Fitting a helical minibinder to the bS18 alanine N-acetyltransferase

A surface made mostly of β-strands, with hydrophobic side chains lying among charged ones, poses a chemical problem: a binder must cover the greasy patches while leaving the neighboring charges a partner or access to water. Such is the site on our target, the [ribosomal protein bS18]-alanine N-acetyltransferase of Gammaproteobacteria. All structures and binding changes described here are computed, not measured.

Target: MTETQTVIRPMMVDDLDSVASIEQQVTPHPWSRKEFQDSLQKHRCLSLTRDSQVIGYAIYTLVVGEAEILNIAVAEEWQGRGYGRMLMDELIHLLGVKAERLFLEVRADNLPAQRLYEDVGLVEICVRRNYYQTSSGPADAILMAMDFCNFH

Starting binder, 72 residues: ERNYSRVADYFWDELGDPFLAYLAYFIAKDYDRNGESPEEVLSRYREKLVRRAEERGIDVEEVLELLREALR

Predicted starting complex, target first:
Amino acid sequence: MTETQTVIRPMMVDDLDSVASIEQQVTPHPWSRKEFQDSLQKHRCLSLTRDSQVIGYAIYTLVVGEAEILNIAVAEEWQGRGYGRMLMDELIHLLGVKAERLFLEVRADNLPAQRLYEDVGLVEICVRRNYYQTSSGPADAILMAMDFCNFH
Amino acid sequence: ERNYSRVADYFWDELGDPFLAYLAYFIAKDYDRNGESPEEVLSRYREKLVRRAEERGIDVEEVLELLREALR
């Protein structure tokens, strides 16, 4: 009886090829490998591994109590299995004692991601019309946020 | 009553920065809810505003002036 080993850990330079490959699969506007490499120096970067295979990642900042998720993804073949929730739960756990708030941007047509963010406690705060260019025309961006400050 | 999403949208449009837009949302909300002066609420957010404006090459005094106008 062998159980799957799922680990969230700091991203390493050896992860970058896998991270960039996943990024190209899951978004029409992928970050470059160079942007991920720069993020290792500038930002807080997590890899989600399943049996040592990188299957997802999250990149975030924390500046003066304000946290931003810059990028978060799960490989296409692993989506819909709770791994995105696992990444979000870990981020919220790591940030809940350090940050006042957490926010992110999400495409208005990315309904699965929006449902995930609502389920973990983010709420919509504004909509930026025609922020992205897509194959079916411009798409809106949604800012979503979560407040950590109300627990003491 | 103030529409905080329109405040955020205005700042996103004017400054091109979603973080400053997000801060403008909460600054306006805190101002309306807490009975603070504009100077009081902006003082609490000043370090956040300065840090982000410097990162983006945005004049922080212009951000503060836009916020004072929005709080009126």

The binder's helix 1 lies along target residues Ile125 to Arg128, helix 2 crosses Phe103 and its charged neighbors Glu66 and Arg101, and helix 3 reaches Val63 and Val64. Each mutant is made from the current lead and compared with it.

Asp9Glu + Asp13Glu is predicted to boost binding and becomes the current lead. Both helix 1 acids grow by one methylene. Position 9 still only grazes the target, while position 13 trades a salt bridge with the target's Arg128 for packing against it. The binder's Trp12 gains contact with Ala141, and its Pro18 leaves Glu105. These shifts do not clearly explain the gain.

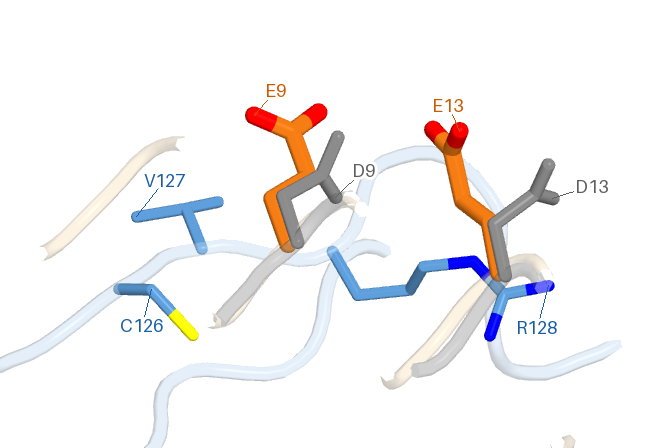
Asp9Glu + Asp13Glu beside target Cys126, Val127 and Arg128, with old side chains gray, new ones orange and target residues blue. Only one of the repeated predictions is pictured each time, with dashes for its possible hydrogen bonds; the text counts only contacts that most of the models share.

Ala8Gly + Tyr22Gly + Phe26Tyr ranks better and is carried forward. Gly8 largely withdraws from the target's Cys126, and Gly22 gives up the tyrosine's extensive packing and its hydrogen bonds to Glu66 and Arg101. Tyr26, also in helix 2, keeps the target's Arg101 and Ala145 and adds Phe103, while the binder's Glu9, Trp12 and Phe19 gain contacts. Removing bulk may let the helices settle differently, though no single mutation can be credited.

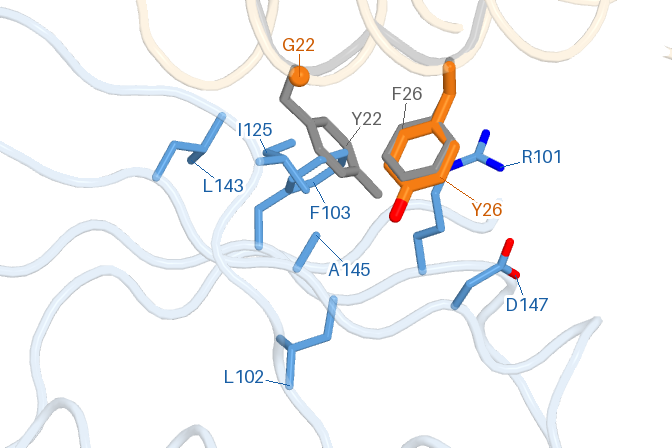
Tyr22Gly + Phe26Tyr with target residues including Arg101, Phe103, Ile125 and Ala145.

With Glu9Ala + Arg52Pro, the binder is far less likely to bind, by the model, and cannot be placed reliably. In the lead, Glu9 rests against the target's Cys126 and Val127, and Arg52 pairs with its Glu68. Proline removes that charge and probably also disrupts helix 3.

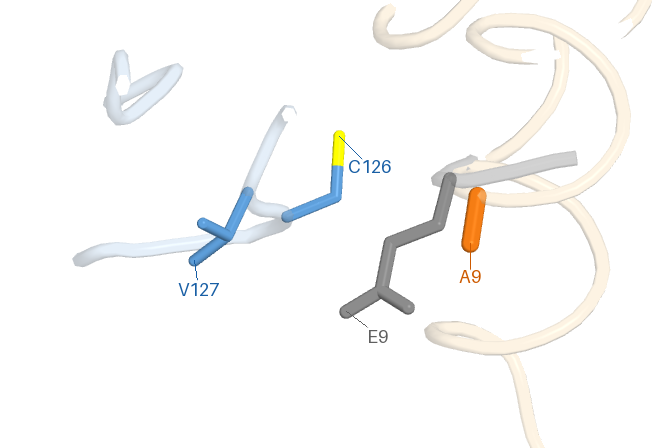
Glu9Ala, overlaid on the lead's pose, near target Cys126 and Val127.

Trp12Val + Tyr25Trp ranks far worse, yielding no trustworthy complex. The lead's Trp12 spreads across the target's Cys126 to Arg128, Tyr131 and Ala141 to Leu143, a surface valine is probably too small to cover. Tryptophan might also fit poorly where Tyr25 meets the target's Ile125.

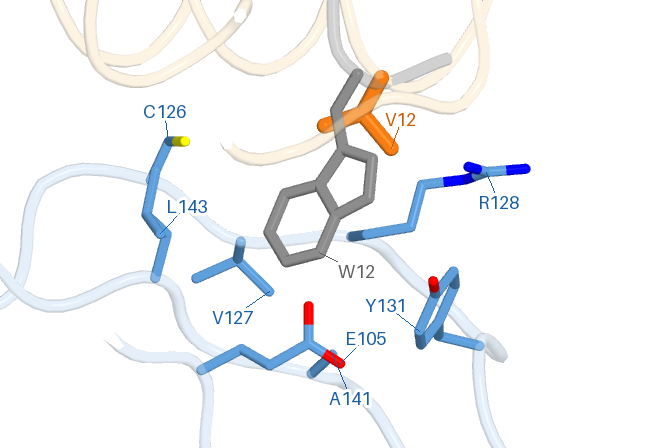
Trp12Val, overlaid on the lead's pose, among target residues including Arg128, Tyr131 and Leu143.

Phe19His + Tyr26Arg + Glu47Asp is predicted to diminish binding greatly, and its placement is uncertain. Two helix 2 rings that covered the target's Phe103 become more polar, and Arg26 would bring positive charge toward its Arg101. Either could be costly. Glu47Asp also shortens the side chain that touched the target's Val64.

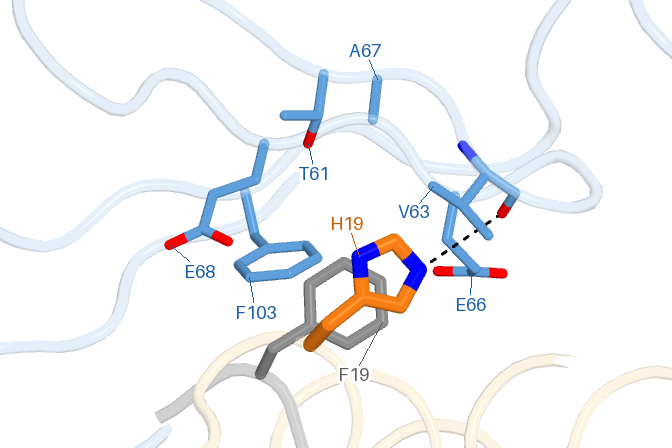
Phe19His near target residues including Glu66, Glu68 and Phe103.

For Glu13Ala + Tyr25Arg, the ranking is much worse and no dependable complex emerges. Glu13 only brushes the target's Arg128 in this lead, so suspicion falls on replacing the ring against its Ile125 with a charged group, although losing the acid may also matter.

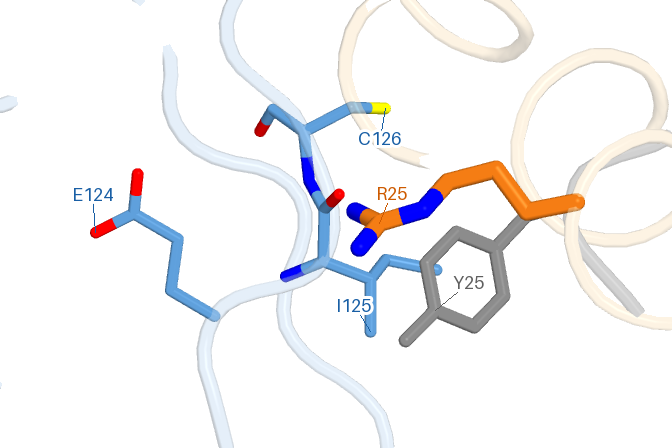
Tyr25Arg, overlaid on the lead's pose, beside target Glu124, Ile125 and Cys126.

Ser43Arg leaves predicted binding about the same and is not kept. Neither side chain at this helix 3 position makes lasting contact with the target.

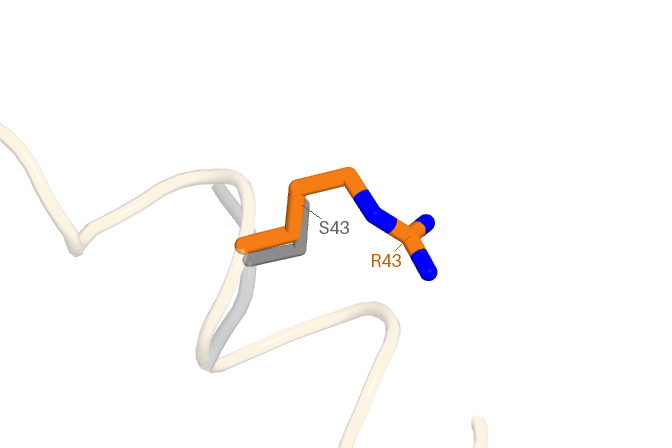
Ser43Arg, with no target residue near enough to be drawn.

Phe19Ile + Arg33Glu + Arg52Glu ranks worse. Ile19 retains the target's Glu68 and Phe103 but loses Glu66, and position 33 stays out of contact. Reversing the charge at 52 breaks the salt bridge to Glu68, which the binder's Arg56 takes over. The extra acid near this acidic patch, or isoleucine's helix-unfriendly β-branch, could be responsible.

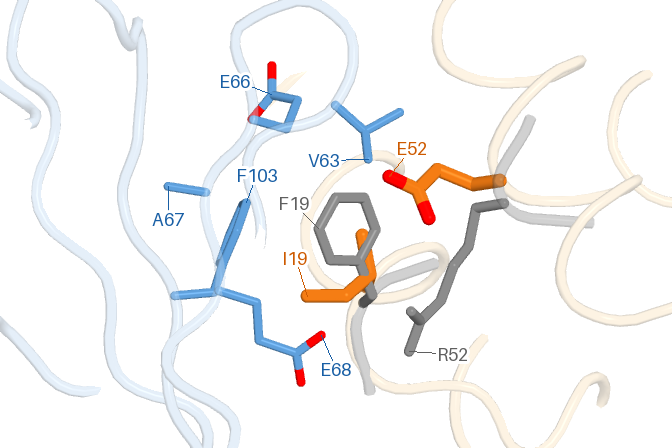
Phe19Ile + Arg52Glu near target residues including Val63, Glu66, Glu68 and Phe103.

Tyr45Leu + Glu47Asp + Arg52Leu ranks about level, so the lead stands. Helix 3 loses the hydrogen bond from Tyr45 to the target's Arg101 and the contact from Glu47 to its Val64. However, Leu52 settles against Val63, Val64 and Glu66, and the binder's Arg56 again pairs with Glu68. Gains may offset losses.

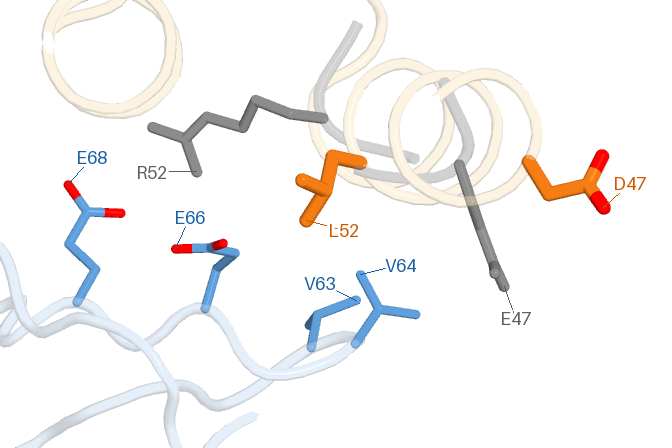
Arg52Leu + Glu47Asp with target Val63, Val64, Glu66 and Glu68.

Arg33Ala makes no appreciable difference to predicted binding and is set aside. This helix 2 position has no persistent target contact before or after.

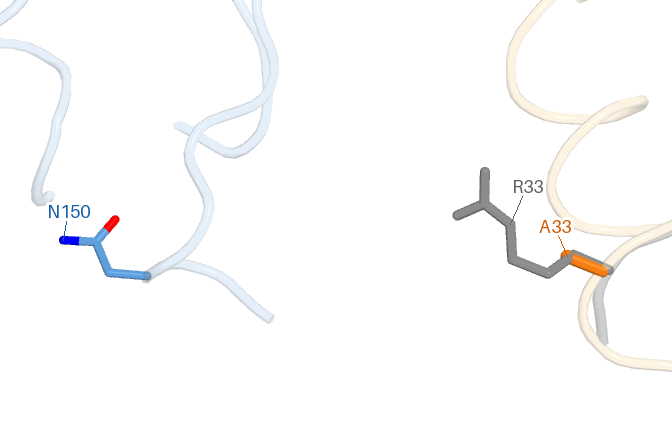
Arg33Ala with target Asn150.

Phe19Leu is more likely to bind, by the model, and becomes the current lead. Leucine keeps the target's Glu66 and Phe103 and releases Glu68, while the binder's Lys48 gains a hydrogen bond to the backbone of Val64. A smaller hydrophobic group may fit better beside these acids. Unlike isoleucine, leucine also favors helices, but Ile19 came with other mutations, so that comparison is only suggestive.

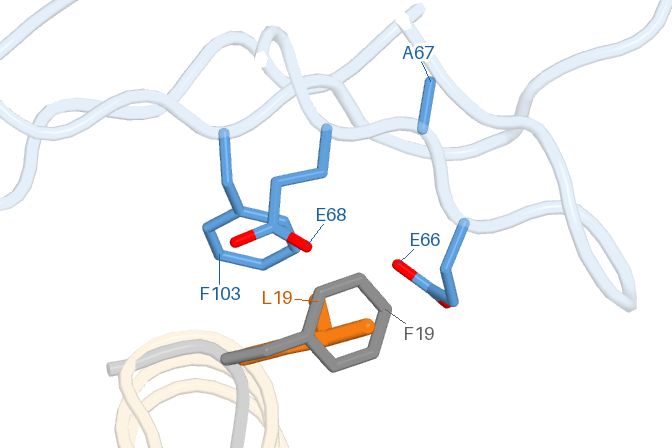
Phe19Leu beside target Glu66, Ala67, Glu68 and Phe103.

Ala21Ile is predicted to diminish binding sharply. In helix 2, alanine only skims the target's Leu143, whereas isoleucine presses against both Leu143 and Cys126. Meanwhile the binder's Trp12 loses Glu105 and Leu143, and its Glu9 loses Val127. The added bulk seems to displace helix 1.

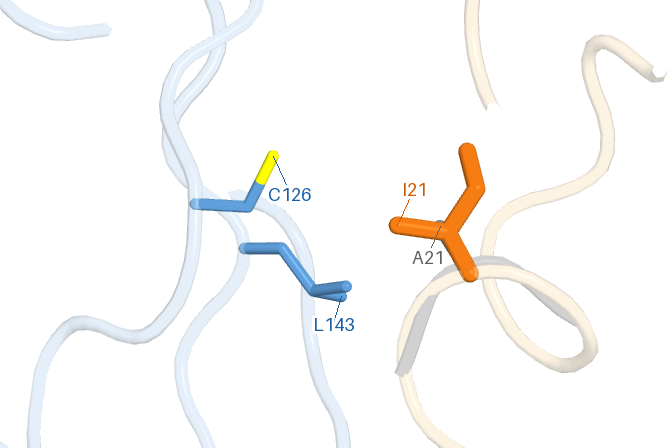
Ala21Ile next to target Cys126 and Leu143.

Ala21Leu ranks far worse. Leucine reaches the same two target residues, and helix 1 again loosens: Ser5 loses its hydrogen bond to the target's Ile125 backbone, and Glu9 leaves Cys126 and Val127. Since both isomers behave this way, size is a likelier cause than branching.

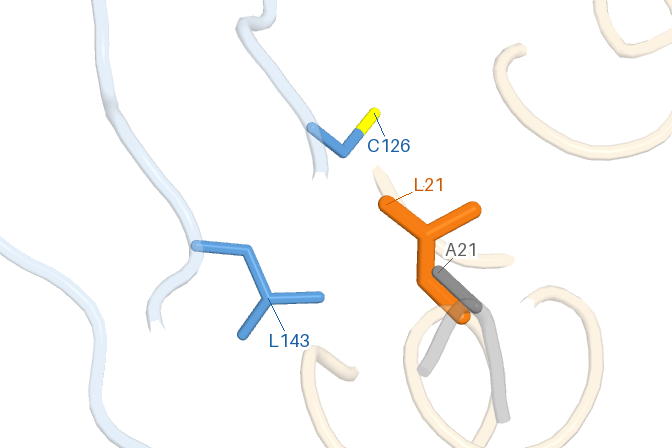
Ala21Leu next to target Cys126 and Leu143.

By the model, Glu9Arg + Glu47Tyr is less likely to bind. Arg9 keeps the target's Val127 but loses Cys126. Tyr47 still touches Val64, which the binder's Arg51 now leaves. Either lost contact could contribute, as could removing two acids.

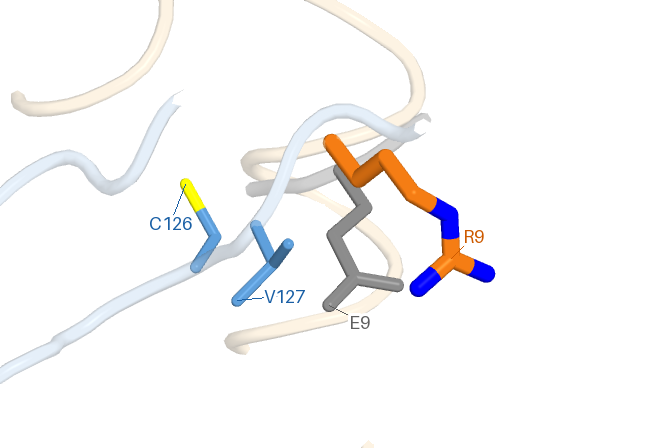
Glu9Arg beside target Cys126 and Val127.

Glu9Phe + Glu13Asp + Arg51Tyr ranks worse. Phe9 makes only glancing contact with the target's Cys126 and Val127, and the shorter Asp13 lacks the salt bridge to Arg128 that Glu13 forms in this lead. Tyr51 keeps Val63 and Val64, so the visible losses lie in helix 1, where Trp12 also leaves the target's Glu105.

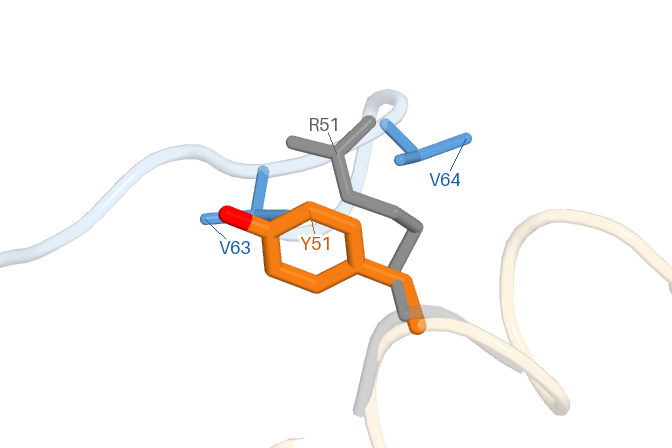
Arg51Tyr beside target Val63 and Val64.

Leu23Gln + Tyr25Thr + Lys48Glu is predicted to diminish binding severely, with no credible docked structure. The lead's Lys48 forms salt bridges with the target's Glu66 and Glu100, which glutamate would be expected to repel. The mutant also replaces Leu23, which lay against Glu66, and the Tyr25 ring on Ile125, so the cause cannot be isolated.

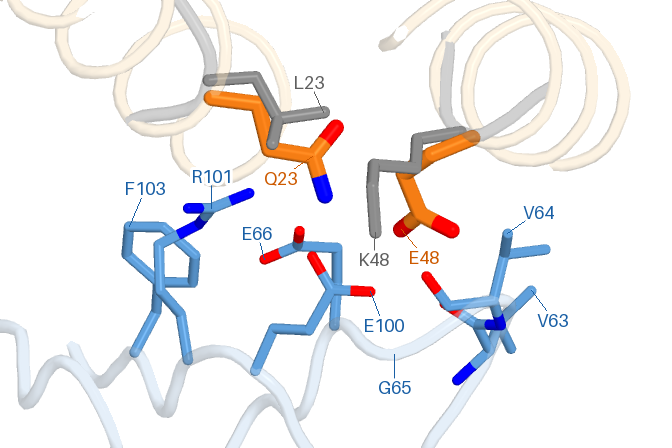
Lys48Glu + Leu23Gln, overlaid on the lead's pose, near target residues including Val64, Glu66 and Glu100.

Glu13Thr + Gly22Ser ranks worse. Threonine cannot form the salt bridge with the target's Arg128. Ser22, like glycine, only grazes Phe103, Ile125 and Leu143, but the binder's Tyr26 loses Phe103 and its Glu9 loses Cys126. The missing charge or slight crowding may explain the result.

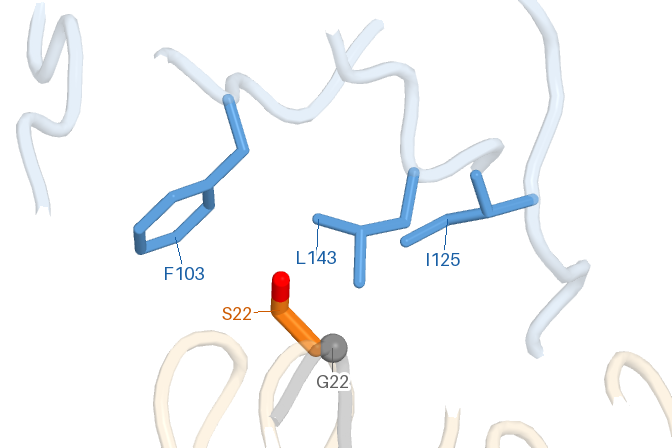
Glu13Thr + Gly22Ser is represented by Gly22Ser, shown with target Phe103, Ile125 and Leu143.

The best design overall is therefore the lead carrying Ala8Gly + Asp9Glu + Asp13Glu + Phe19Leu + Tyr22Gly + Phe26Tyr. It ranks far better than the start, and its interface is predicted with confidence.

Final binder: ERNYSRVGEYFWEELGDPLLAGLAYYIAKDYDRNGESPEEVLSRYREKLVRRAEERGIDVEEVLELLREALR

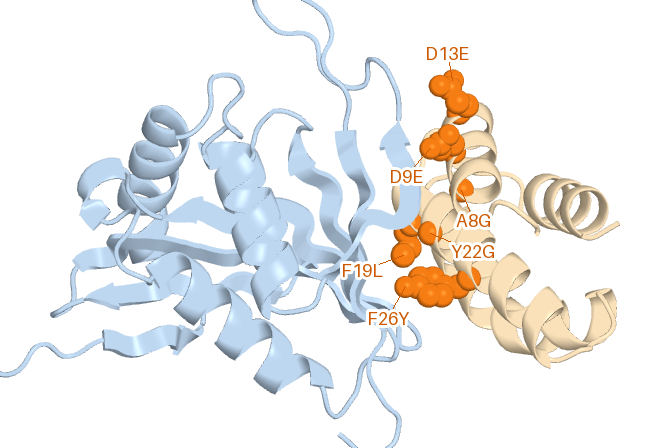
The final complex, with the target pale blue, the binder pale orange and side chains that differ from the start as orange spheres.

For this target, the predictions favor a large aromatic at binder position 12, spanning the surface around the target's Cys126, Tyr131 and Leu143. It is flanked by glutamates at 9 and 13, the latter pairing with Arg128. In helix 2 they favor leucine at 19 and tyrosine at 26 over the target's Phe103, tyrosine at 25 against Ile125, and very small residues at 21 and 22. In helix 3, Lys48 complements the target's Glu66 and Glu100, and Arg51 covers Val63 and Val64. Binder positions 33 and 43 appear tolerant.

The clearest thing to avoid is bulk at 21, where new contacts come at the expense of existing ones. With less certainty, because these mutations came in groups, the predictions also disfavor shrinking Trp12, replacing Tyr25, polar residues at 19, positive charge at 26, acids at 48 or 52, and proline within helix 3.